# Changing a minibinder against an S4 domain protein

The target, an RNA-binding S4 domain-containing protein from Synechococcales, or possibly one domain of it: MAVRFELRPVAELALPAPRPQRDLHTVEASQRLDAVASAGFGLSRNRMATLIREGAVRINWKVVTSPSRELAVGERVQLEGRGELRVEGVSETKRGCWRIHLIRS

The starting design, a 74-residue minibinder: QYFLIAILEGDAVKLLNNSNGNFTVTFTDKNGKTRTYKAVEVRWPSRDEVIFFFKLDSDFEAEDLTKDITLTIQ

Structure prediction before any mutation:
């Protein structure tokens, strides 16, 4: 296991700007990770499921390999190289689907 | 002013498993003062690398840093 530390003057590094945030609203038949994350990251559901099974996805920084893992309000989903989704709100529609508010950053 | 940067590589990235996103660094400076900071930014450029950024106090000087630095992942 390797943890390295570097000390860098602020002048040598641009302070990271806050990542741009984008509100997304989607309606899904379920709160499954594969369904919600595919909508949030703009990937096909099959491609998203593949990435999940390969270990490229974390929920609250914990690796999750089950595409069927259900998401809850407050959870954050990290995808390698694509950033993060936060589940901001979930409500049931009259047709029994789920309206999901995501913040992508 | 300084950033302290912590880099996890390879299998060390697995230390993030079960994390609630609370990342801190702690060390004792050369004068015996314990310093603790929360990460102000986290980057995940690949599945095998995570980088944490800690902004140190404005009065921190480079010689205050010691080699015994602890990253806490919670």
């Amino acid at each position: 296991m390797a943890v390295r530390f570097e000390l860098r003057p602020v002048a040598e590094l641009a302070l990271p700007a806050p990542r741009p945030q984008r509100d997304l609203h989607t309606v899904e038949a379920s709160q499954r990770l594969d369904a919600v994350a595919s909508a949030g990251f703009g990937l096909s559901r099959n491609r998203m499921a593949t990435l999940i099974r390969e270990g490229a996805v974390r929920i609250n920084w914990k690796v999750v390999t089950s595409p069927s893992r259900e998401l809850a309000v407050g959870e954050r989903v990290q995808l390698e190289g694509r950033g993060e989704l936060r589940v901001e709100g979930v409500s049931e529609t009259k047709r029994g689907c789920w309206r999901i508010h995501l913040i992508r950053s | 002013q300084y950033f302290l940067i912590a880099i996890l590589e390879g299998d060390a990235v697995k230390l993030l498993n079960n994390s609630n996103g609370n990342f801190t660094v702690t060390f004792t400076d050369k004068n015996g003062k314990t310093r603790t900071y929360k990460a102000v930014e986290v980057r995940w450029p690949s599945r095998d690398e995570v980088i944490f950024f800690f902004k140190l106090d404005s009065d921190f000087e480079a010689e205050d840093l010691t080699k015994d630095i602890t990253l806490t992942i919670q």

The binder's first strand runs antiparallel to the target's N-terminal strand, hydrogen-bonding to the backbone of target R4, E6, R8 and V10, while binder side chains gather around target F5 and L7. A second patch, at target R58 and W61, meets binder N17, F23, V42 and W44. Nothing is measured at the bench: structures are predicted, and each effect is judged from the computed interface.

## Trial 1: A6→D and V42→W

Binder A6, in the first strand, rests against target F5, and binder V42, in the fourth, against target W61. The pair of changes is predicted to be deleterious, and no reliable complex emerges. A carboxylate beside a phenyl ring or crowding between tryptophans could each be responsible.

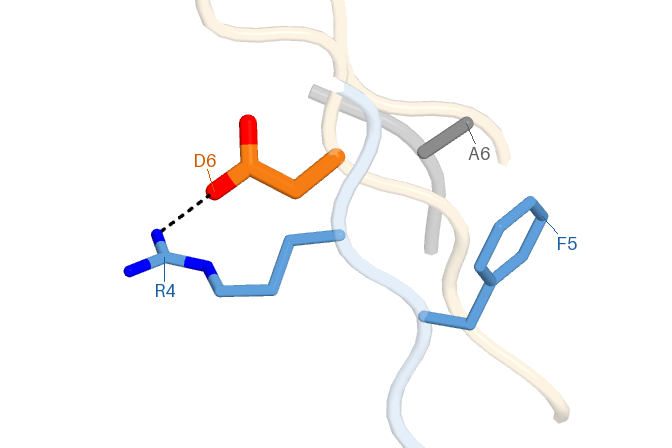
Binder A6→D beside target R4 and F5, with the old side chain gray, the new one orange and target residues blue. Only one of the repeated predictions is pictured each time, with dashes for its possible hydrogen bonds; the discussion ignores those that don't recur across predictions.

## Trial 2: E9→Q and R47→H

Binder E9, in the first strand, forms a salt bridge with target R4, while the binder's loop residue R47 grazes target E80. The predicted effect is neutral, so the starting design stays. Q9 loses the bridge, and H47 hydrogen-bonds through its backbone to target E80. Loss and gain may cancel, or both may be minor.

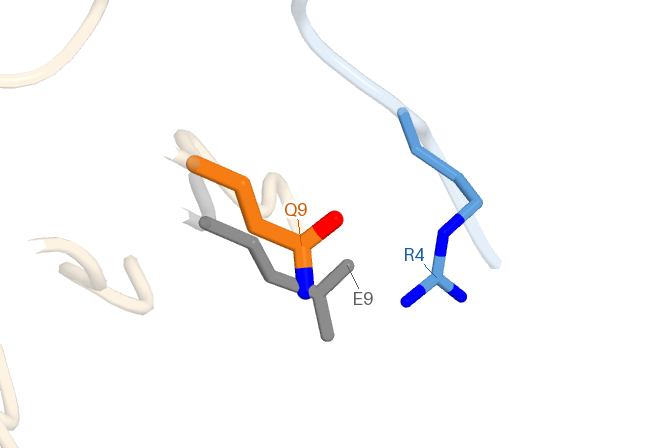
Binder E9→Q with target R4.

## Trial 3: F3→P and L4→I

Binder F3 pairs with the backbone of target R8 and lies against target V10, L13 and L15. Its neighbour L4 touches target F5. This variant is predicted to bind worse and cannot be placed with confidence. Proline lacks both the aromatic ring and the amide hydrogen used in strand pairing, making it the likelier culprit, though isoleucine may contribute.

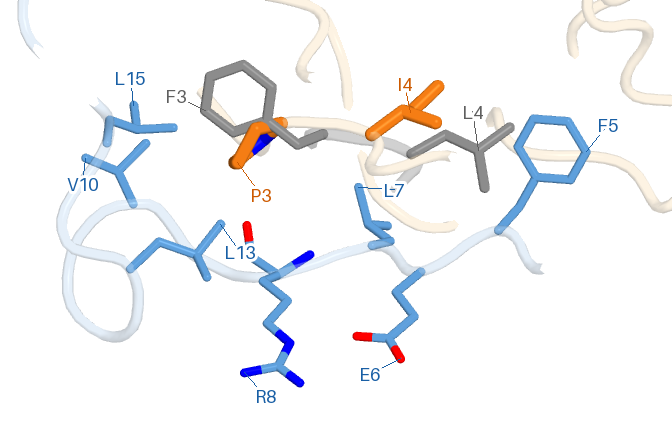
Binder F3→P and L4→I among target F5, R8, V10, L13 and L15.

## Trial 4: A6→G and A62→E

Binder A6 contacts target F5, and binder A62, in a loop, just reaches target L7. Together the changes are predicted to be neutral and are not kept. Binder G6 and L71 largely let go of F5, but binder V25 now meets it, and E62 settles against L7. This repacking may offset the lost methyl group.

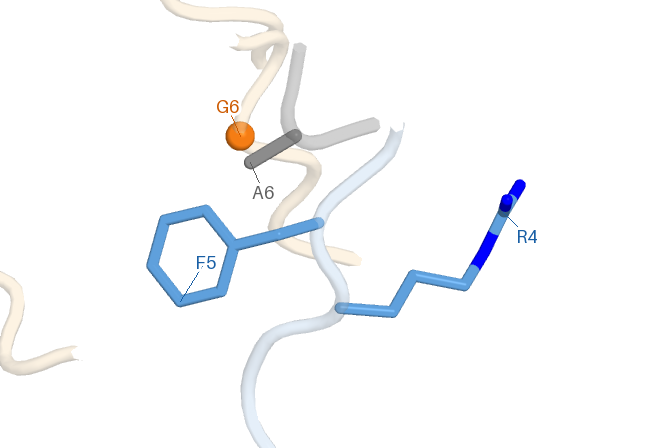
Binder A6→G beside target R4 and F5.

## Trial 5: L4→N and F23→Y

Binder L4 lies on target F5, and binder F23, in the second strand, on target W61. Predicted binding worsens, leaving no dependable pose. Both changes add polar groups to nonpolar contacts, so either could carry a desolvation cost.

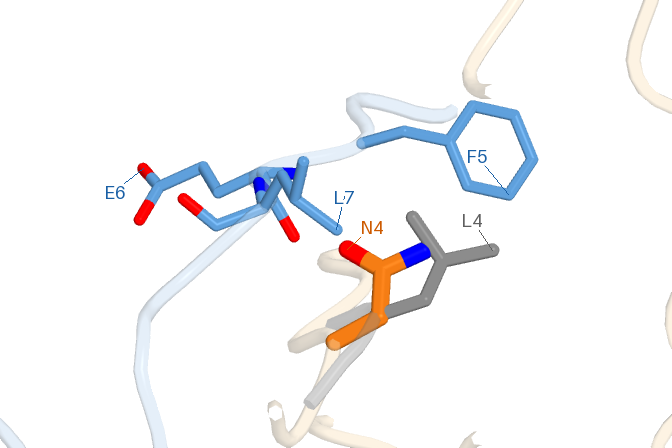
Binder L4→N, overlaid on the earlier pose, with target F5, E6 and L7.

## Trial 6: V50→L

Binder V50, in the fifth strand, has no consistent contact with the target. Leucine is predicted to be beneficial, giving a new best design so far. L50 reaches target W61, and binder W44 gains contact with target L79. One extra carbon apparently closes a gap beside the W61 ring.

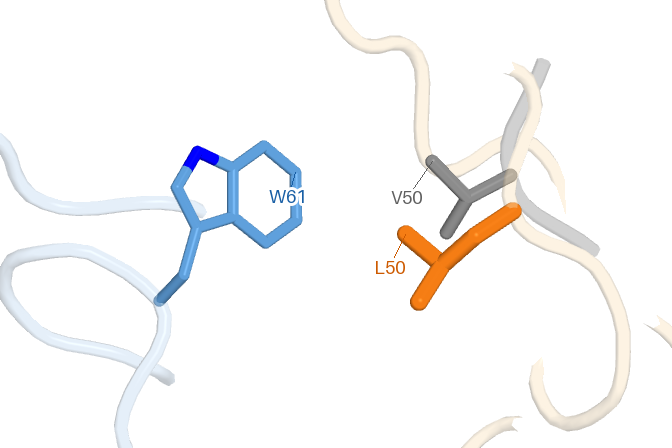
Binder V50→L with target W61.

## Trial 7: L56→W

Binder L56 sits in a loop, brushing target L7. With tryptophan there, the design is predicted to bind worse. Its placement is too uncertain to show why, although the large ring may disturb the binder's own packing.

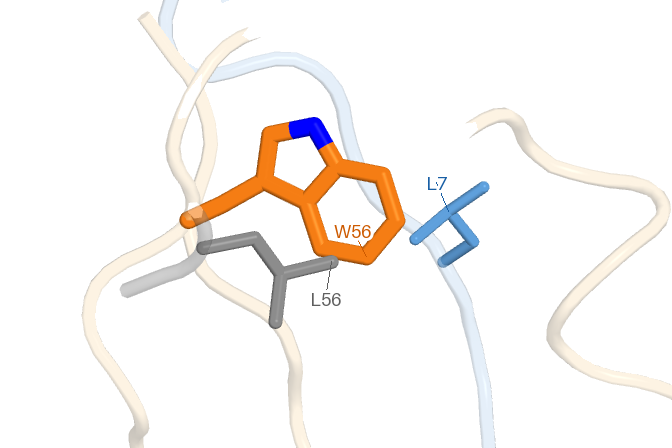
Binder L56→W, overlaid on the earlier pose, near target L7.

## Trial 8: P45→R

Binder P45, in the loop alongside W44, lightly touches target G81. The change is predicted to be deleterious. R45 lands near the equally positive target R4, and binder W44 leaves target R58, Q78 and L79 for G81. Repulsion may play a part, as may losing proline's restraint on the loop.

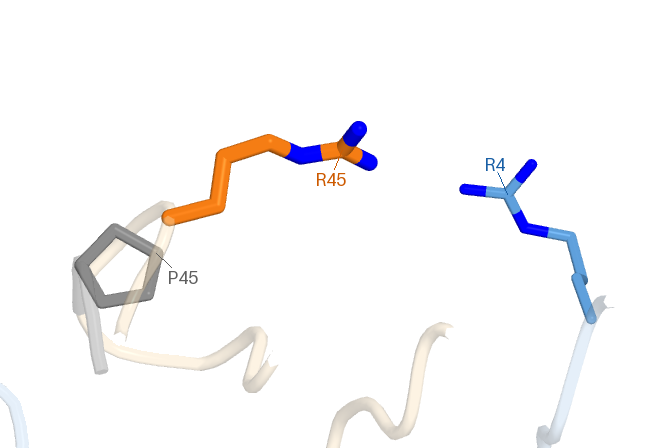
Binder P45→R near target R4, with the old binder overlaid on the new pose.

## Trial 9: V13→Q and E41→D

Binder V13, in the first helix, skims target R58. Binder E41, in the fourth strand, has no stable partner in the best design so far. The variant is predicted to bind better, and both changes carry forward.

D41 forms a salt bridge with target R19, and further bridges join binder R47 to target E80 and binder E49 to target R4. Q13 still only skims R58. The contacts suggest that the shorter aspartate places its charge well for R19, but the two changes are not separated.

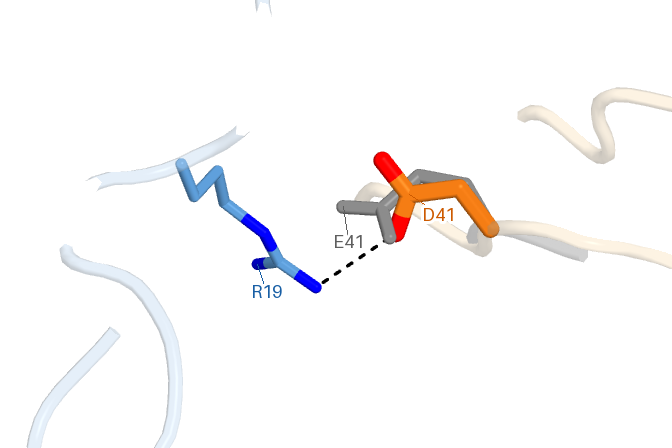
Binder E41→D with target R19.

## Trial 10: P45→L

Binder P45 still makes only glancing contact with target G81. Leucine is predicted to be strongly deleterious, and the complex is no longer well defined. Since a charged and a nonpolar replacement both fare poorly, proline probably matters for shaping the loop that presents W44.

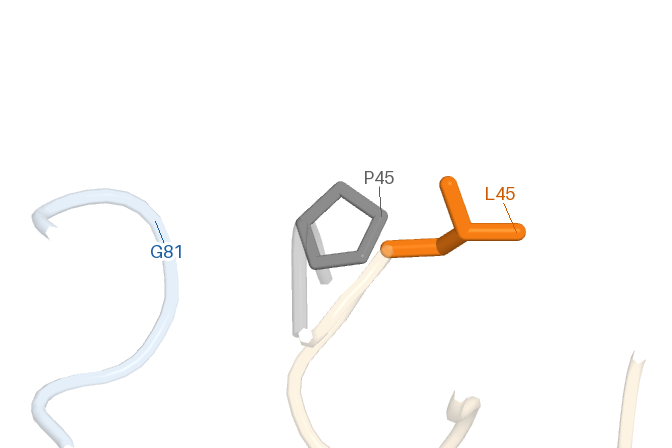
Binder P45→L, overlaid on the earlier pose, near target G81.

## Trial 11: F23→L

The ring of binder F23 leans on target W61. Predicted binding is far worse with leucine. L23 makes no lasting target contact, and the binder loses its bonds from S19 to target K62, D41 to target R19 and W44 to target G81. New packing against target F5 and L13 does not compensate. The ring seems to seat this whole side of the interface.

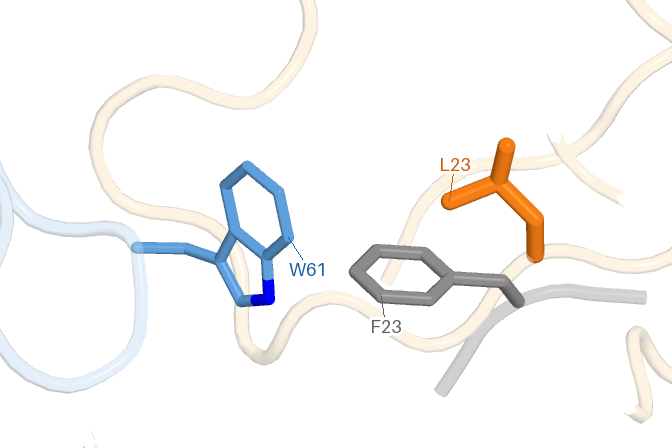
Binder F23→L with target W61.

## Trial 12: F3→W and L4→Y

Binder F3 pairs with target R8 and touches V10, while binder L4 contacts target F5. Enlarging both is predicted to be highly deleterious. Yet W3 keeps the pairing, reaches target P16 and hydrogen-bonds to the backbone of target L15, and Y4 spreads across target F5, E6 and L7. These contacts do not explain the loss.

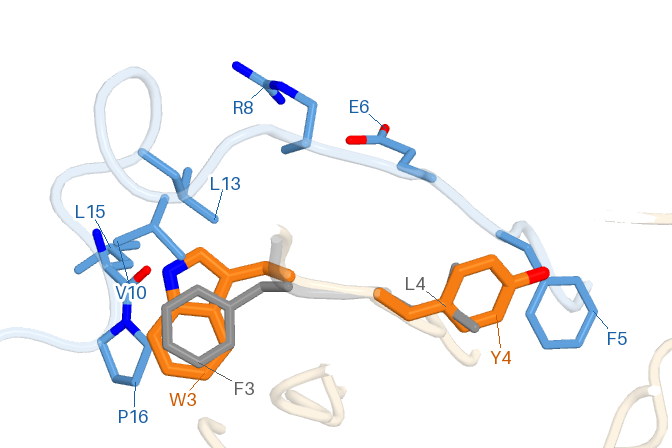
Binder F3→W and L4→Y among target F5, E6, R8, V10, L15 and P16.

## Trial 13: V42→P and R47→T

Binder V42 lies against target W61. Binder R47 bonds to the backbone of target E54 and holds target E80 through a salt bridge and a backbone hydrogen bond. The variant is predicted to bind far worse, with no trustworthy pose. Proline may distort the fourth strand, and threonine lacks arginine's reach and charge. Either could suffice.

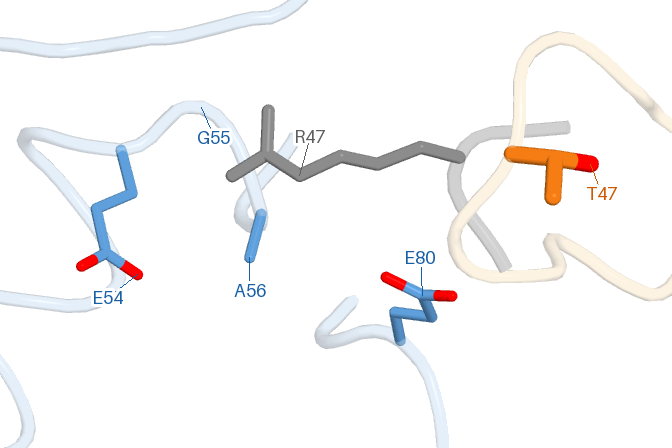
Binder R47→T with target E54, G55, A56 and E80.

## Trial 14: I5→Q

Binder I5 pairs with the backbone of target E6 and lies alongside target R8. Glutamine is predicted to be beneficial and joins the best design so far. It keeps the same contacts, while binder L15 slips off target M1, so the gain has no obvious structural source. A polar side chain may simply suit these charged neighbours better.

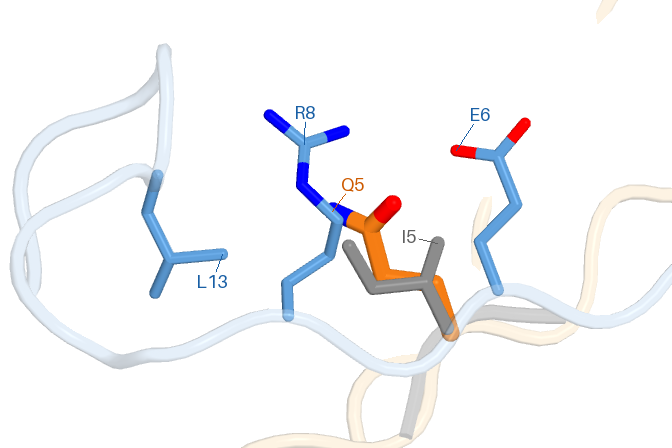
Binder I5→Q with target E6, R8 and L13.

## Trial 15: Q13→V and E49→K

Binder Q13 hardly reaches target R58, and binder E49, in the fifth strand, forms a salt bridge with target R4. Predicted binding improves, and both changes are kept.

The restored V13 nestles against target R58 and W61 and hydrogen-bonds to R58 through its backbone. Binder A12 and L15 meet target M1, and binder F3 reaches target A17. K49, however, puts a positive charge near R4. A better seated helix may outweigh that cost, though neither change can be credited alone.

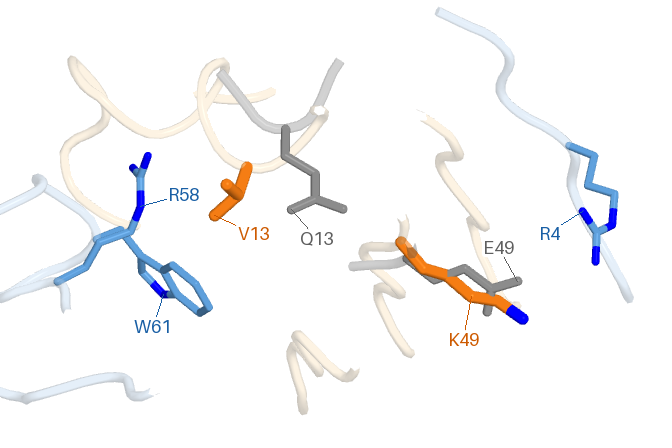
Binder Q13→V and E49→K with target R4, R58 and W61.

## Trial 16: L4→F

Binder L4 again rests on target F5. With phenylalanine, the design is predicted to bind much worse. The ring covers target F5, E6 and L7, and some contacts appear elsewhere, but binder F3, A12 and V13 lose interactions with target A17, M1 and R58, respectively. Extra bulk here may shift the binder enough to unseat its helix.

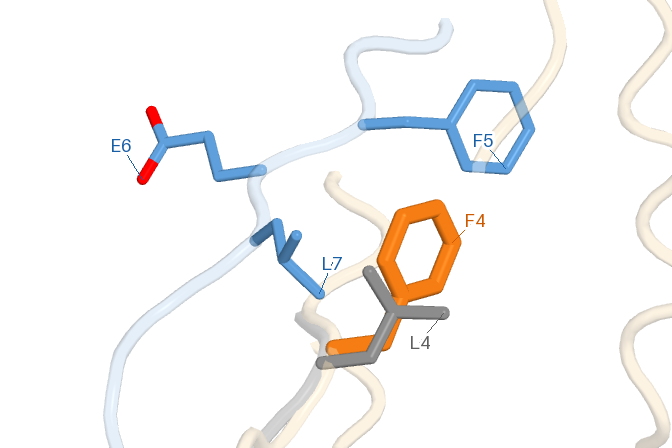
Binder L4→F with target F5, E6 and L7.

## Trial 17: Q5→I and L15→K

Binder Q5 pairs with target E6 and flanks R8, while binder L15, in the first helix, contacts target M1. The combination is predicted to be severely deleterious. I5 keeps the strand contacts, but K15 scarcely reaches M1, binder A12 loses it, and binder V13 gives up its bond to target R58, despite gains elsewhere. Isoleucine undoes an earlier improvement, and lysine probably makes a poorer partner for methionine, so both may contribute.

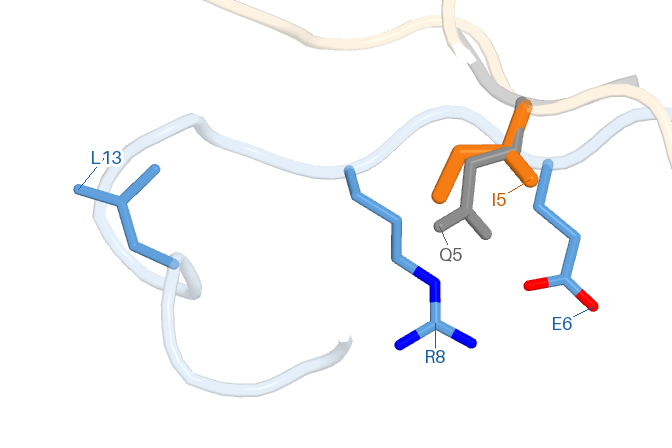
Binder Q5→I with target E6, R8 and L13.

## The final design: I5→Q, E41→D, E49→K and V50→L

The best design overall comes from trial 15. It is predicted to bind far better than the start, with a confidently modelled interface.

Its sequence: QYFLQAILEGDAVKLLNNSNGNFTVTFTDKNGKTRTYKAVDVRWPSRDKLIFFFKLDSDFEAEDLTKDITLTIQ

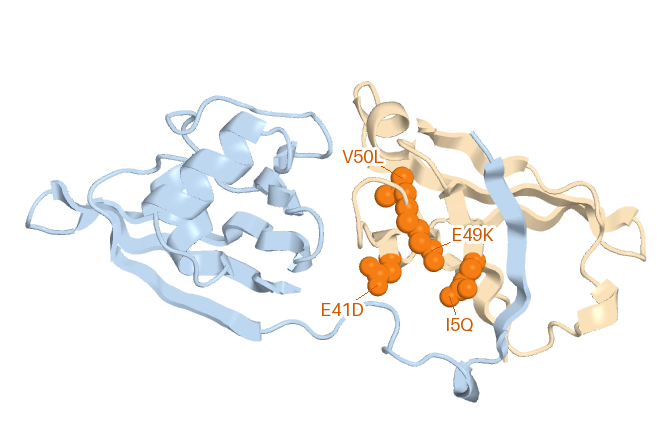
The final complex, with the target pale blue, the binder pale orange and side chains that differ from the start as orange spheres.

## What this target wants

The predictions favor a binder strand paired along target A2 to V10, with nonpolar side chains covering target F5 and L7. On that strand, the preferred set is phenylalanine at 3, leucine at 4 and glutamine at 5, beside target E6 and R8. Every variant replacing binder L4 fares worse, although only phenylalanine is tested alone.

Around target W61, they favor a hydrophobic enclosure from the binder: an aromatic ring at 23 and leucine rather than valine at 50, alongside V13, V42 and W44, with proline at 45 in the loop. The best design also sets binder D41 against target R19 and binder L15 against target M1, though the evidence for both comes from paired changes.

The predictions argue against aromatic bulk at binder positions 4 and 56, replacing P45 or F23, and, less certainly, prolines within strands or polar groups at nonpolar contacts. Added contacts alone are a poor guide, and a salt bridge to target R4 can be given up without a predicted net loss.